The target was a DUF503 domain-containing protein from Desulfonauticus.

Target sequence: MLIGVLKIKFKLHAVFSLKEKRKIAQSLKQKIKNKYNIAIAEVNHQDSLDFLEFGIVTISNKMNQIESILKKVQNYIEAMSSEEIIEIHTDFFGY

Starting antibody Fv, numbered sequentially along each chain: VH: QVQLVQSGAEVKKPGASVKVSCKASGYNFSIHGIHWVRQAPGQRPEWMGWIGSTPDSTKYSQKFQDRVNLTRDTSASTVFMELINLRFEDTAIYYCIRHGYPNPWGQGTLVTVSS VL: EIVLTQSPLSLPVTLGQPASISCRSSQDLLLFGVFSYLNWFQQRPGQSPRRLIYKASFRDSGVPDRFSGSGSGTDFTLRISRVEAEDIGVYYCMQSKELPYTFGQGTRLEIK

Predicted complex (target, then binder):
Amino acid sequence: MLIGVLKIKFKLHAVFSLKEKRKIAQSLKQKIKNKYNIAIAEVNHQDSLDFLEFGIVTISNKMNQIESILKKVQNYIEAMSSEEIIEIHTDFFGY
Amino acid sequence: QVQLVQSGAEVKKPGASVKVSCKASGYNFSIHGIHWVRQAPGQRPEWMGWIGSTPDSTKYSQKFQDRVNLTRDTSASTVFMELINLRFEDTAIYYCIRHGYPNPWGQGTLVTVSS
Amino acid sequence: EIVLTQSPLSLPVTLGQPASISCRSSQDLLLFGVFSYLNWFQQRPGQSPRRLIYKASFRDSGVPDRFSGSGSGTDFTLRISRVEAEDIGVYYCMQSKELPYTFGQGTRLEIK
């Protein structure tokens, strides 16, 4: 079994409350989950108004399928996101 | 400093093609996409397309999709816009843009199509 | 695609007086229930456009405080509290809610 991980960190601008941040985070998570068969969570910076970081995982028995879906997810986030992305990290490992 | 530097002005004949380069510096090019916009004399800017952080990640305006091709060379931190089958109305200044914070525009590349 | 309509298209002003430019969107520009993704750009003669305002009302870095943006949803306004000679040029609204990004027709600001 192979596991793929995609981490994406945003720099947020003009966010002045955690309530506003939660609305942004929930909207983005829902859009990604609706389009792709992946698991997604906020994995860091929960109390920050300046940063939002998602972790995304998927599993398959074929590396090329994992690479393909994570590339599509990343491209989708880049194209539809109105917030600034400042870090992207991918990793793959066996289980 | 985030900076986008474009190739120089070009004069082309109708039916030819042009390829404009846009070299990025001062940020992590591998994670940011680049938009392309043109502005004909006296007209509003017109969005042409976008290329993301990977070579396969492109979106094109319906108006240009049959004539524009966006490519990237990540090792050179450079994006290219190619426009084929040039017409007189393609005379414009072409800009590359990193939309974000900051919002840098390239200095522009004048493409003149004349016979 | 989202259409932006600016008014006026030509705006002659006297130095030191206020100026106001309107932009109307064919669709609501609110995203996440938080921000309207409407931007204002200034293009001085012979120069690349420069962003003045993002998210309807926030000044970009280095923009003088005489520029302000307001509005939400579909109707937006750029205000210059006291026009200076360096403010001559064309002003565009631009939406960044969704691709394709679209611009208004522009408003040419000229000194009387």

All structures and binding effects described here were computed, and none was measured.

## Variant 1

Heavy-chain G52I and R98Y, with light-chain Y54Q and K55R, were predicted to weaken binding greatly relative to the starting design, which remained the baseline. Heavy-chain R98 had formed a salt bridge with target E84, which tyrosine cannot reproduce. Light-chain Y54 had rested against target H13, while K55 bound the H13 backbone and paired with E83. No reliable complex emerged, leaving the new contacts unknown.

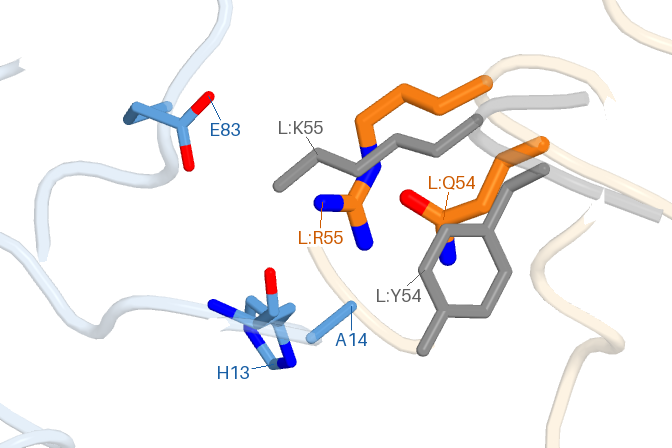
Light-chain K55R and Y54Q overlaid on the baseline pose near target H13, A14 and E83, with old side chains gray, new ones orange and target residues blue. The close-ups each come from a single predicted structure, whose polar contacts are dashed; the text goes by what most predictions agree on, which may be fewer bonds.

## Variant 2

Predicted binding was much stronger with heavy-chain I31L, T54N, S57N and Y101H, which together formed the new baseline. In CDR-H2, N54 preserved a hydrogen bond to target N75, N57 added one to its backbone, and D56 also engaged it. L31 retained hydrophobic packing against target I86 and I88, while H101 kept target H13 but left E84. The richer polar network around N75 may explain the gain, although no mutation was isolated.

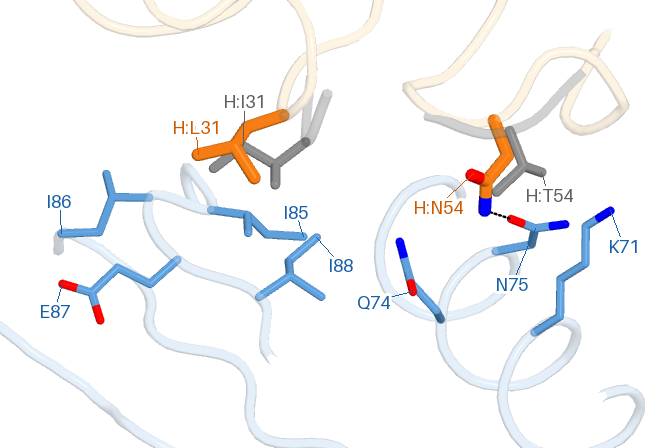
Heavy-chain I31L and T54N near target K71, N75, I86 and I88.

## Variant 3

Heavy-chain L31I plus light-chain V34E, K55N and F58I was predicted to weaken binding sharply. Light-chain E34 gained a salt bridge to target K23 but placed negative charge beside E20. N55 touched target A14, giving up the bonds to H13 and E83, and I58 kept F16 but lost A14. Heavy-chain I31 packed as leucine had, so the light-chain changes seemed the likelier cause.

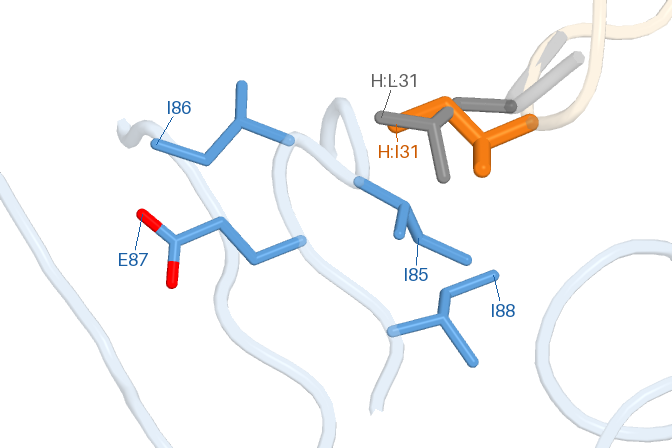
Heavy-chain L31I beside target I85 to I88.

## Variant 4

Heavy-chain H32Y and N54H left predicted binding essentially unchanged and were not kept. Y32, in CDR-H1, added a hydrogen bond to target E84, but the salt bridge from heavy-chain R98 to that residue disappeared. H54 exchanged the hydrogen bond to target N75 for packing against K71. Gains and losses may have cancelled.

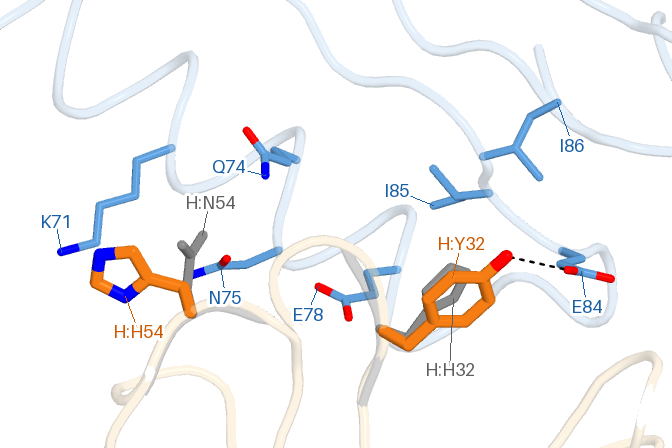
Heavy-chain H32Y and N54H near target K71, N75 and E84.

## Variant 5

Light-chain F32N and S96N were predicted to strengthen binding, and both entered the baseline. In CDR-L3, N96 bonded through its backbone to target S82, which serine had only grazed. In CDR-L1, N32 still met target I24 and S27 but no longer reached L28, while neighboring V34 gained I24. The S82 bond offered a possible explanation, though the pair was not separated.

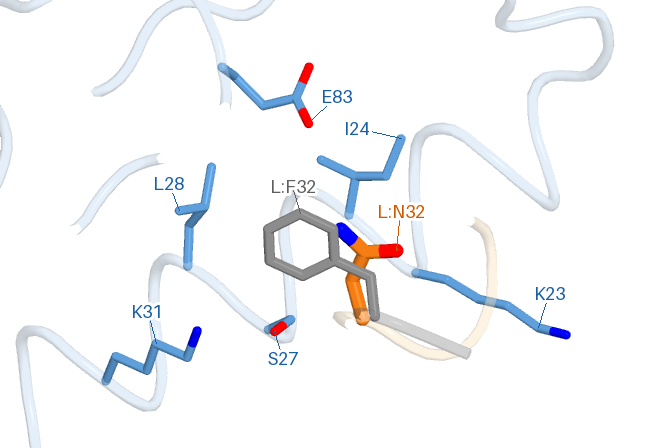
Light-chain F32N beside target I24, S27 and L28.

## Variant 6

With heavy-chain H32N and light-chain F35M, Y37N and K55N, predicted binding was far weaker. Light-chain M35 retained target I24 but lost A14 and V15. The shorter N37 and N55 made no stable contacts, removing a hydrogen bond and a salt bridge to target E83. Heavy-chain N32 gained a bond to the target I85 backbone, apparently too little to compensate.

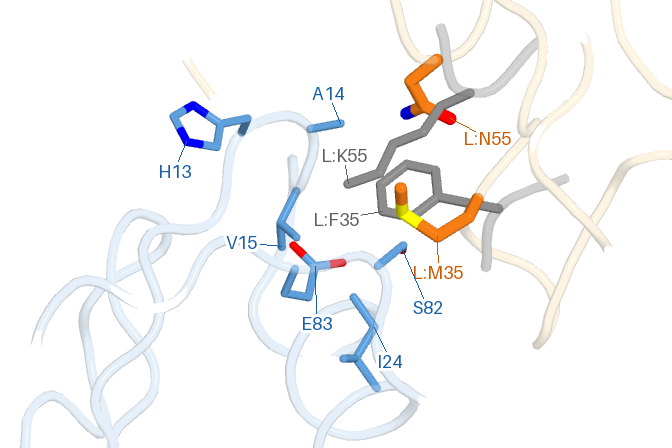
Light-chain F35M and K55N near target H13, A14, V15, I24 and E83.

## Variant 7

Heavy-chain S53A and P102Y, with light-chain N32F and P100Q, were predicted to strengthen binding and became the baseline. Heavy-chain proline 102 had made no lasting contact, whereas tyrosine packed against target H13 and E84 and hydrogen-bonded to H13. Nearby H99 gained bonds to the target E78 and S81 backbones. A53 lost serine's side-chain bond to E78 but kept the backbone one.

The restored light-chain F32 spanned target I24, S27, L28, K31 and S81, while Q100 stayed out of steady contact. The aromatic rings plausibly helped by covering more target surface.

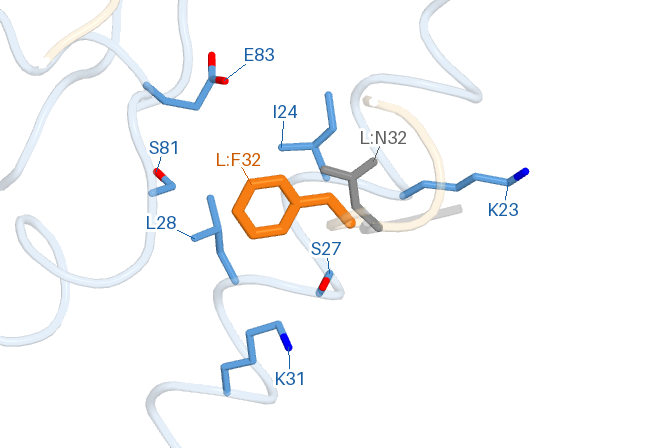
Light-chain N32F near target I24, S27, L28, K31 and S81.

## Variant 8

Combining heavy-chain G33K and W50F with light-chain F32K and V34Y made predicted binding much weaker. Heavy-chain G33 had bonded through its backbone to target E78, and W50 had covered E78 and A79. Light-chain F32 and V34 had lain along the target helix carrying K23, I24 and K31. Crowding or charge repulsion was conceivable, but no dependable pose was obtained to show either.

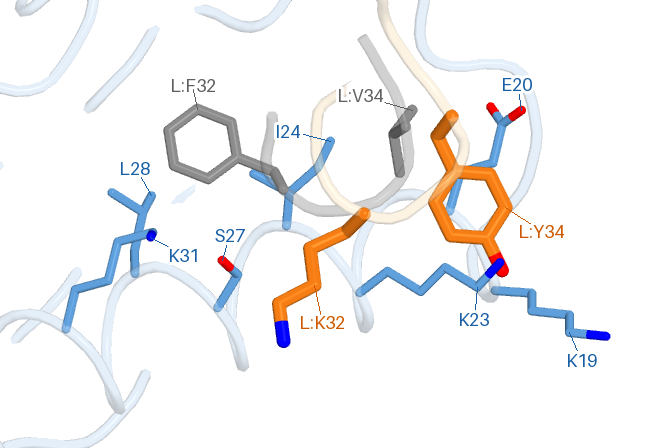
Light-chain F32K and V34Y overlaid on the baseline pose near target E20, K23, I24, L28 and K31.

## Variant 9

Heavy-chain G52S and N57L, with light-chain Y54K and L99Y, were predicted to weaken binding substantially. Heavy-chain S52 gained a hydrogen bond to target N75, but nonpolar L57 could not bond to the N75 backbone, and N54 lost its bond too. Light-chain Y99 largely gave up leucine's contact with target A79, and K54 found no partner. Disruption around N75 may have contributed.

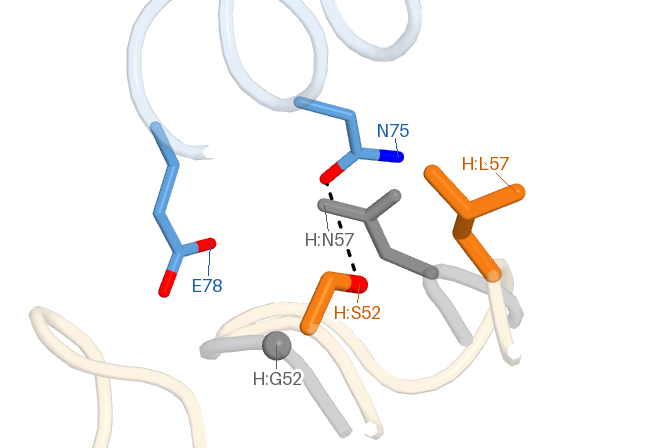
Heavy-chain N57L and G52S beside target N75 and E78.

## Variant 10

Predicted binding was far weaker after heavy-chain G52R and Y102F and light-chain F32S and Y37S. Phenylalanine lacked the hydroxyl for heavy-chain Y102's bond to target H13. The light-chain serines removed the ring covering target I24 and L28 and the long side chain that had reached E83. The complex could not be modelled with confidence, so these explanations remained tentative.

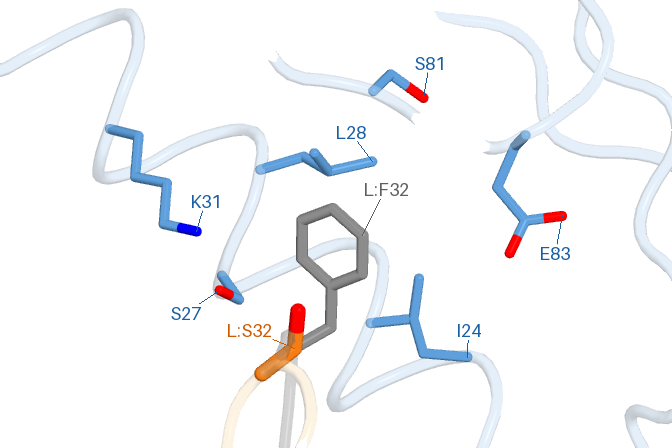
Light-chain F32S near target I24, S27, L28 and K31.

## Variant 11

Heavy-chain G52L, N57R and Y102P, plus light-chain L99M, were predicted to weaken binding greatly. Heavy-chain L52 pressed against target N75 and E78, while R57 and D56 made no hydrogen bonds to N75. P102 relinquished target H13 and E84, and adjacent H101 lost its backbone bonds to S82 and E84. Light-chain M99 left target A79. The added packing apparently could not offset these losses.

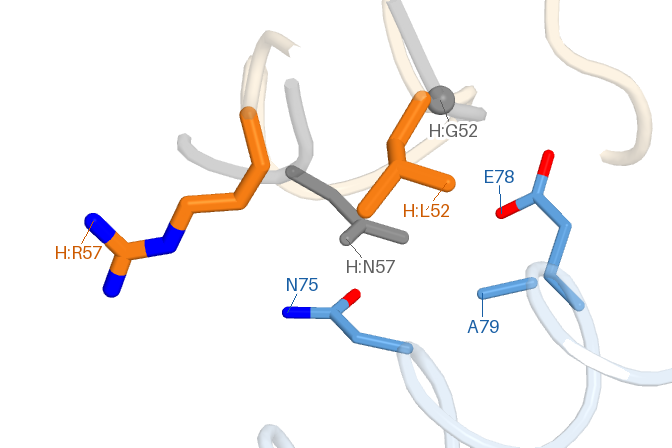
Heavy-chain G52L and N57R near target N75, E78 and A79.

## Variant 12

Heavy-chain D56N and light-chain L99I had little effect on predicted binding, and the baseline stood. N56 lost both the salt bridge to target K71 and the hydrogen bond to N75, while I99 only brushed target A79. These contacts therefore seemed dispensable in this setting.

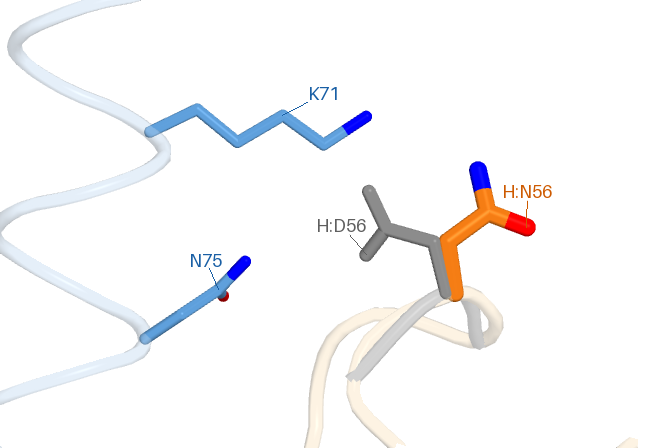
Heavy-chain D56N beside target K71 and N75.

## Variant 13

For heavy-chain G33N and N54K, predicted binding was weaker. N33 packed against target E78 but lost glycine's backbone bond to it. K54 remained against target K71, a like-charged neighbor, and neither it nor D56 bonded to N75. Because Variants 4 and 12 had each tolerated a lost N75 bond, the cause may have been position 33, the added charge or the combined losses.

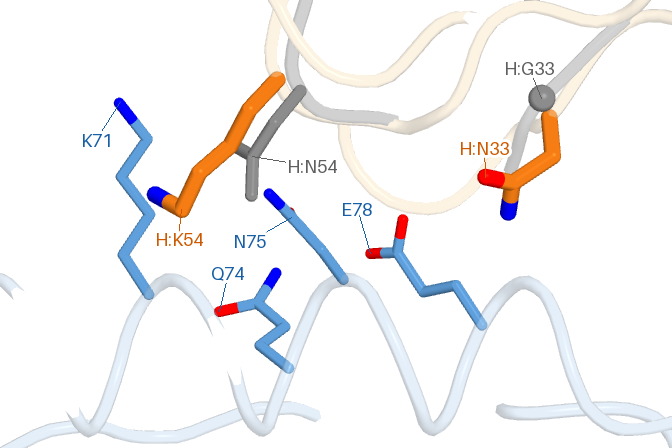
Heavy-chain N54K and G33N near target K71, N75 and E78.

## Variant 14

Heavy-chain G52D with light-chain Y37F was predicted to weaken binding severely. D52 brought an acid near target E78 with little contact, and heavy-chain D56 and N57 lost their bonds to target N75. Light-chain F37 packed against target S82 but had no hydroxyl for E83. As in Variants 9 and 11, a side chain at heavy-chain position 52 coincided with a disturbed N75 network, suggesting that glycine suited this loop.

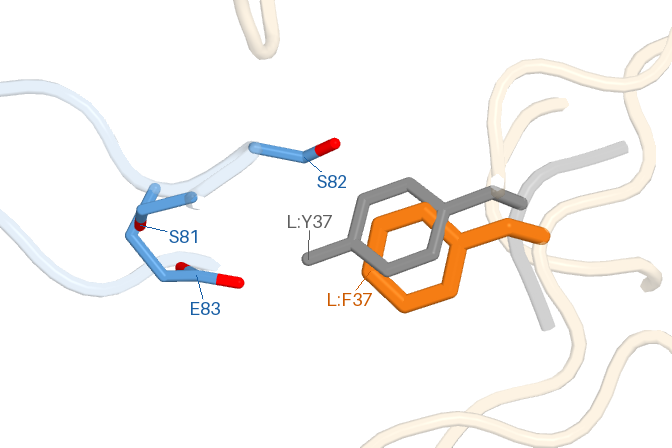
Light-chain Y37F beside target S81, S82 and E83.

## Variant 15

Heavy-chain H99F, H101Y and Y102R, together with light-chain Y101L, gave weaker predicted binding. In CDR-H3, F99 could not reproduce histidine's bonds to the target E78 and S81 backbones. Heavy-chain Y101 retained only target H13, losing S82 and E84, and R102 found no stable partner despite the acidic E84 nearby. Light-chain L101 lost a marginal contact with target S82. The CDR-H3 losses were the likeliest cause.

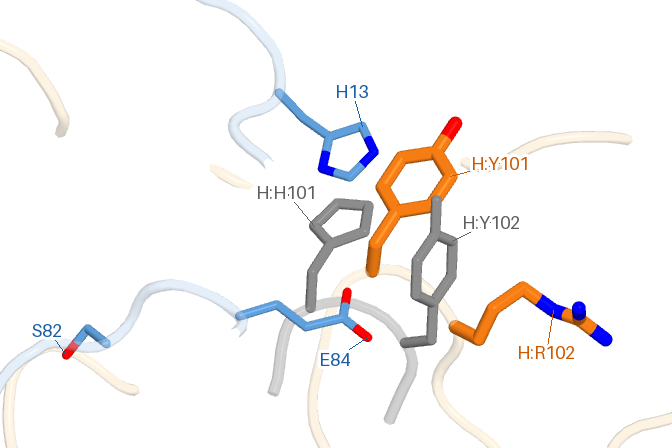
Heavy-chain H101Y and Y102R near target H13, S82 and E84.

## Variant 16

Predicted binding stayed about level with heavy-chain A53Y and light-chain Y37H, so neither was adopted. Y53 kept the backbone bond to target E78, added a hydrogen bond to Q74 and packed against E78 and I88. H37 scarcely reached target E83, and light-chain N96 lost its backbone bond to S82. Either the effects balanced or both positions tolerated these residues.

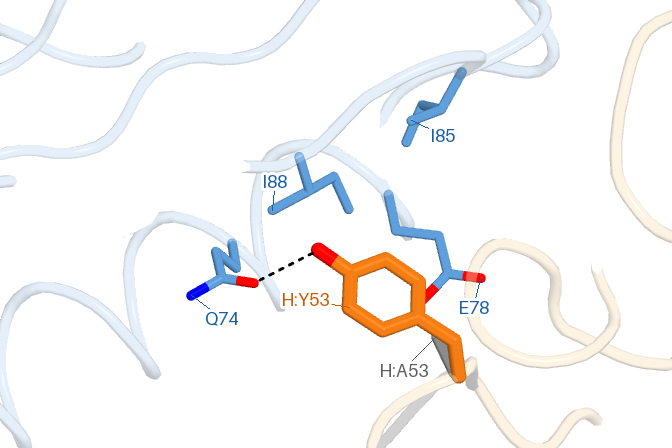
Heavy-chain A53Y near target Q74, E78 and I88.

## Variant 17

Heavy-chain H101F and light-chain F58Y made no appreciable difference to predicted binding, and the baseline was retained. F101 preserved packing against target H13 and E84 and the backbone bonds to S82 and E84, suggesting that histidine's ring nitrogens were unnecessary. Y58 covered target A14 and F16 just as phenylalanine had.

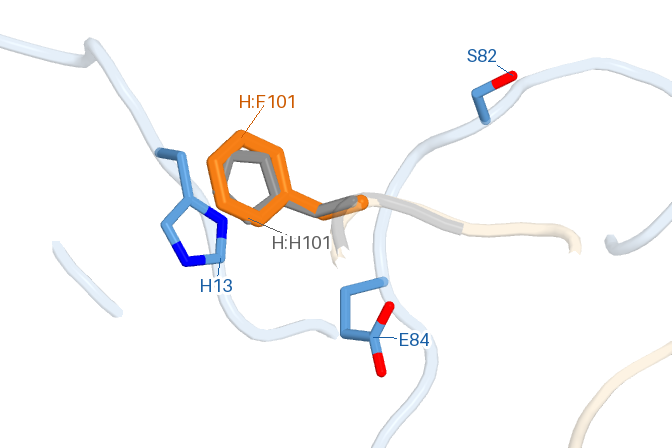
Heavy-chain H101F beside target H13, S82 and E84.

## Final design

Variant 7 was the best design overall, with a confidently modelled interface and much stronger predicted binding than the start. It carried heavy-chain I31L, S53A, T54N, S57N, Y101H and P102Y, and light-chain S96N and P100Q.

Final sequence: VH: QVQLVQSGAEVKKPGASVKVSCKASGYNFSLHGIHWVRQAPGQRPEWMGWIGANPDNTKYSQKFQDRVNLTRDTSASTVFMELINLRFEDTAIYYCIRHGHYNPWGQGTLVTVSS VL: EIVLTQSPLSLPVTLGQPASISCRSSQDLLLFGVFSYLNWFQQRPGQSPRRLIYKASFRDSGVPDRFSGSGSGTDFTLRISRVEAEDIGVYYCMQNKELQYTFGQGTRLEIK

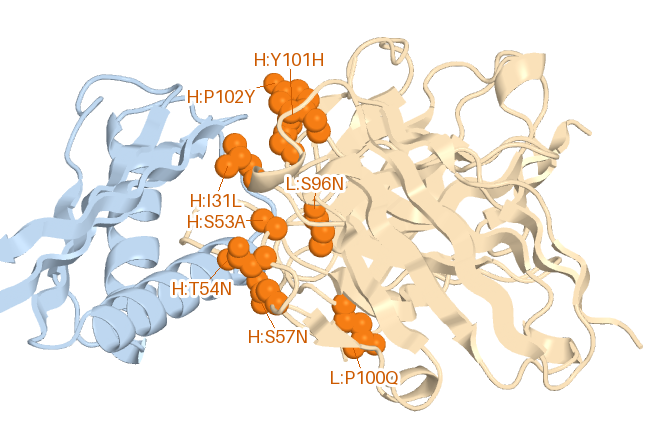
The final complex, with the target pale blue, the binder pale orange and side chains differing from the start shown as orange spheres.

Because mutations came in groups, preferences at single positions remained inferences. The predictions favored polar partners for target N75, E78 and the S81 to E84 loop: asparagines at heavy-chain 54 and 57, histidine at heavy-chain 99, and asparagine at light-chain 96. Light-chain K55 and Y37 met target E83, and heavy-chain R98 met E84. Around target H13, they favored histidine or phenylalanine at heavy-chain 101 and tyrosine at 102.

Hydrophobic packing surrounded these bonds. Heavy-chain L31 covered target I86 and I88, and W50 covered E78 and A79. Light-chain F32, V34 and F35 gathered around target I24, with an aromatic residue at 58 over A14 and F16. Heavy-chain 53 and 56 appeared more permissive.

The predictions argued against replacing heavy-chain G33, G52 or N57, or light-chain K55, and against placing acids beside target E20 or E78. Overall, they favored compact residues near target E78, hydrogen bonds around N75 and the S81 to E84 loop, and nonpolar cover on either side.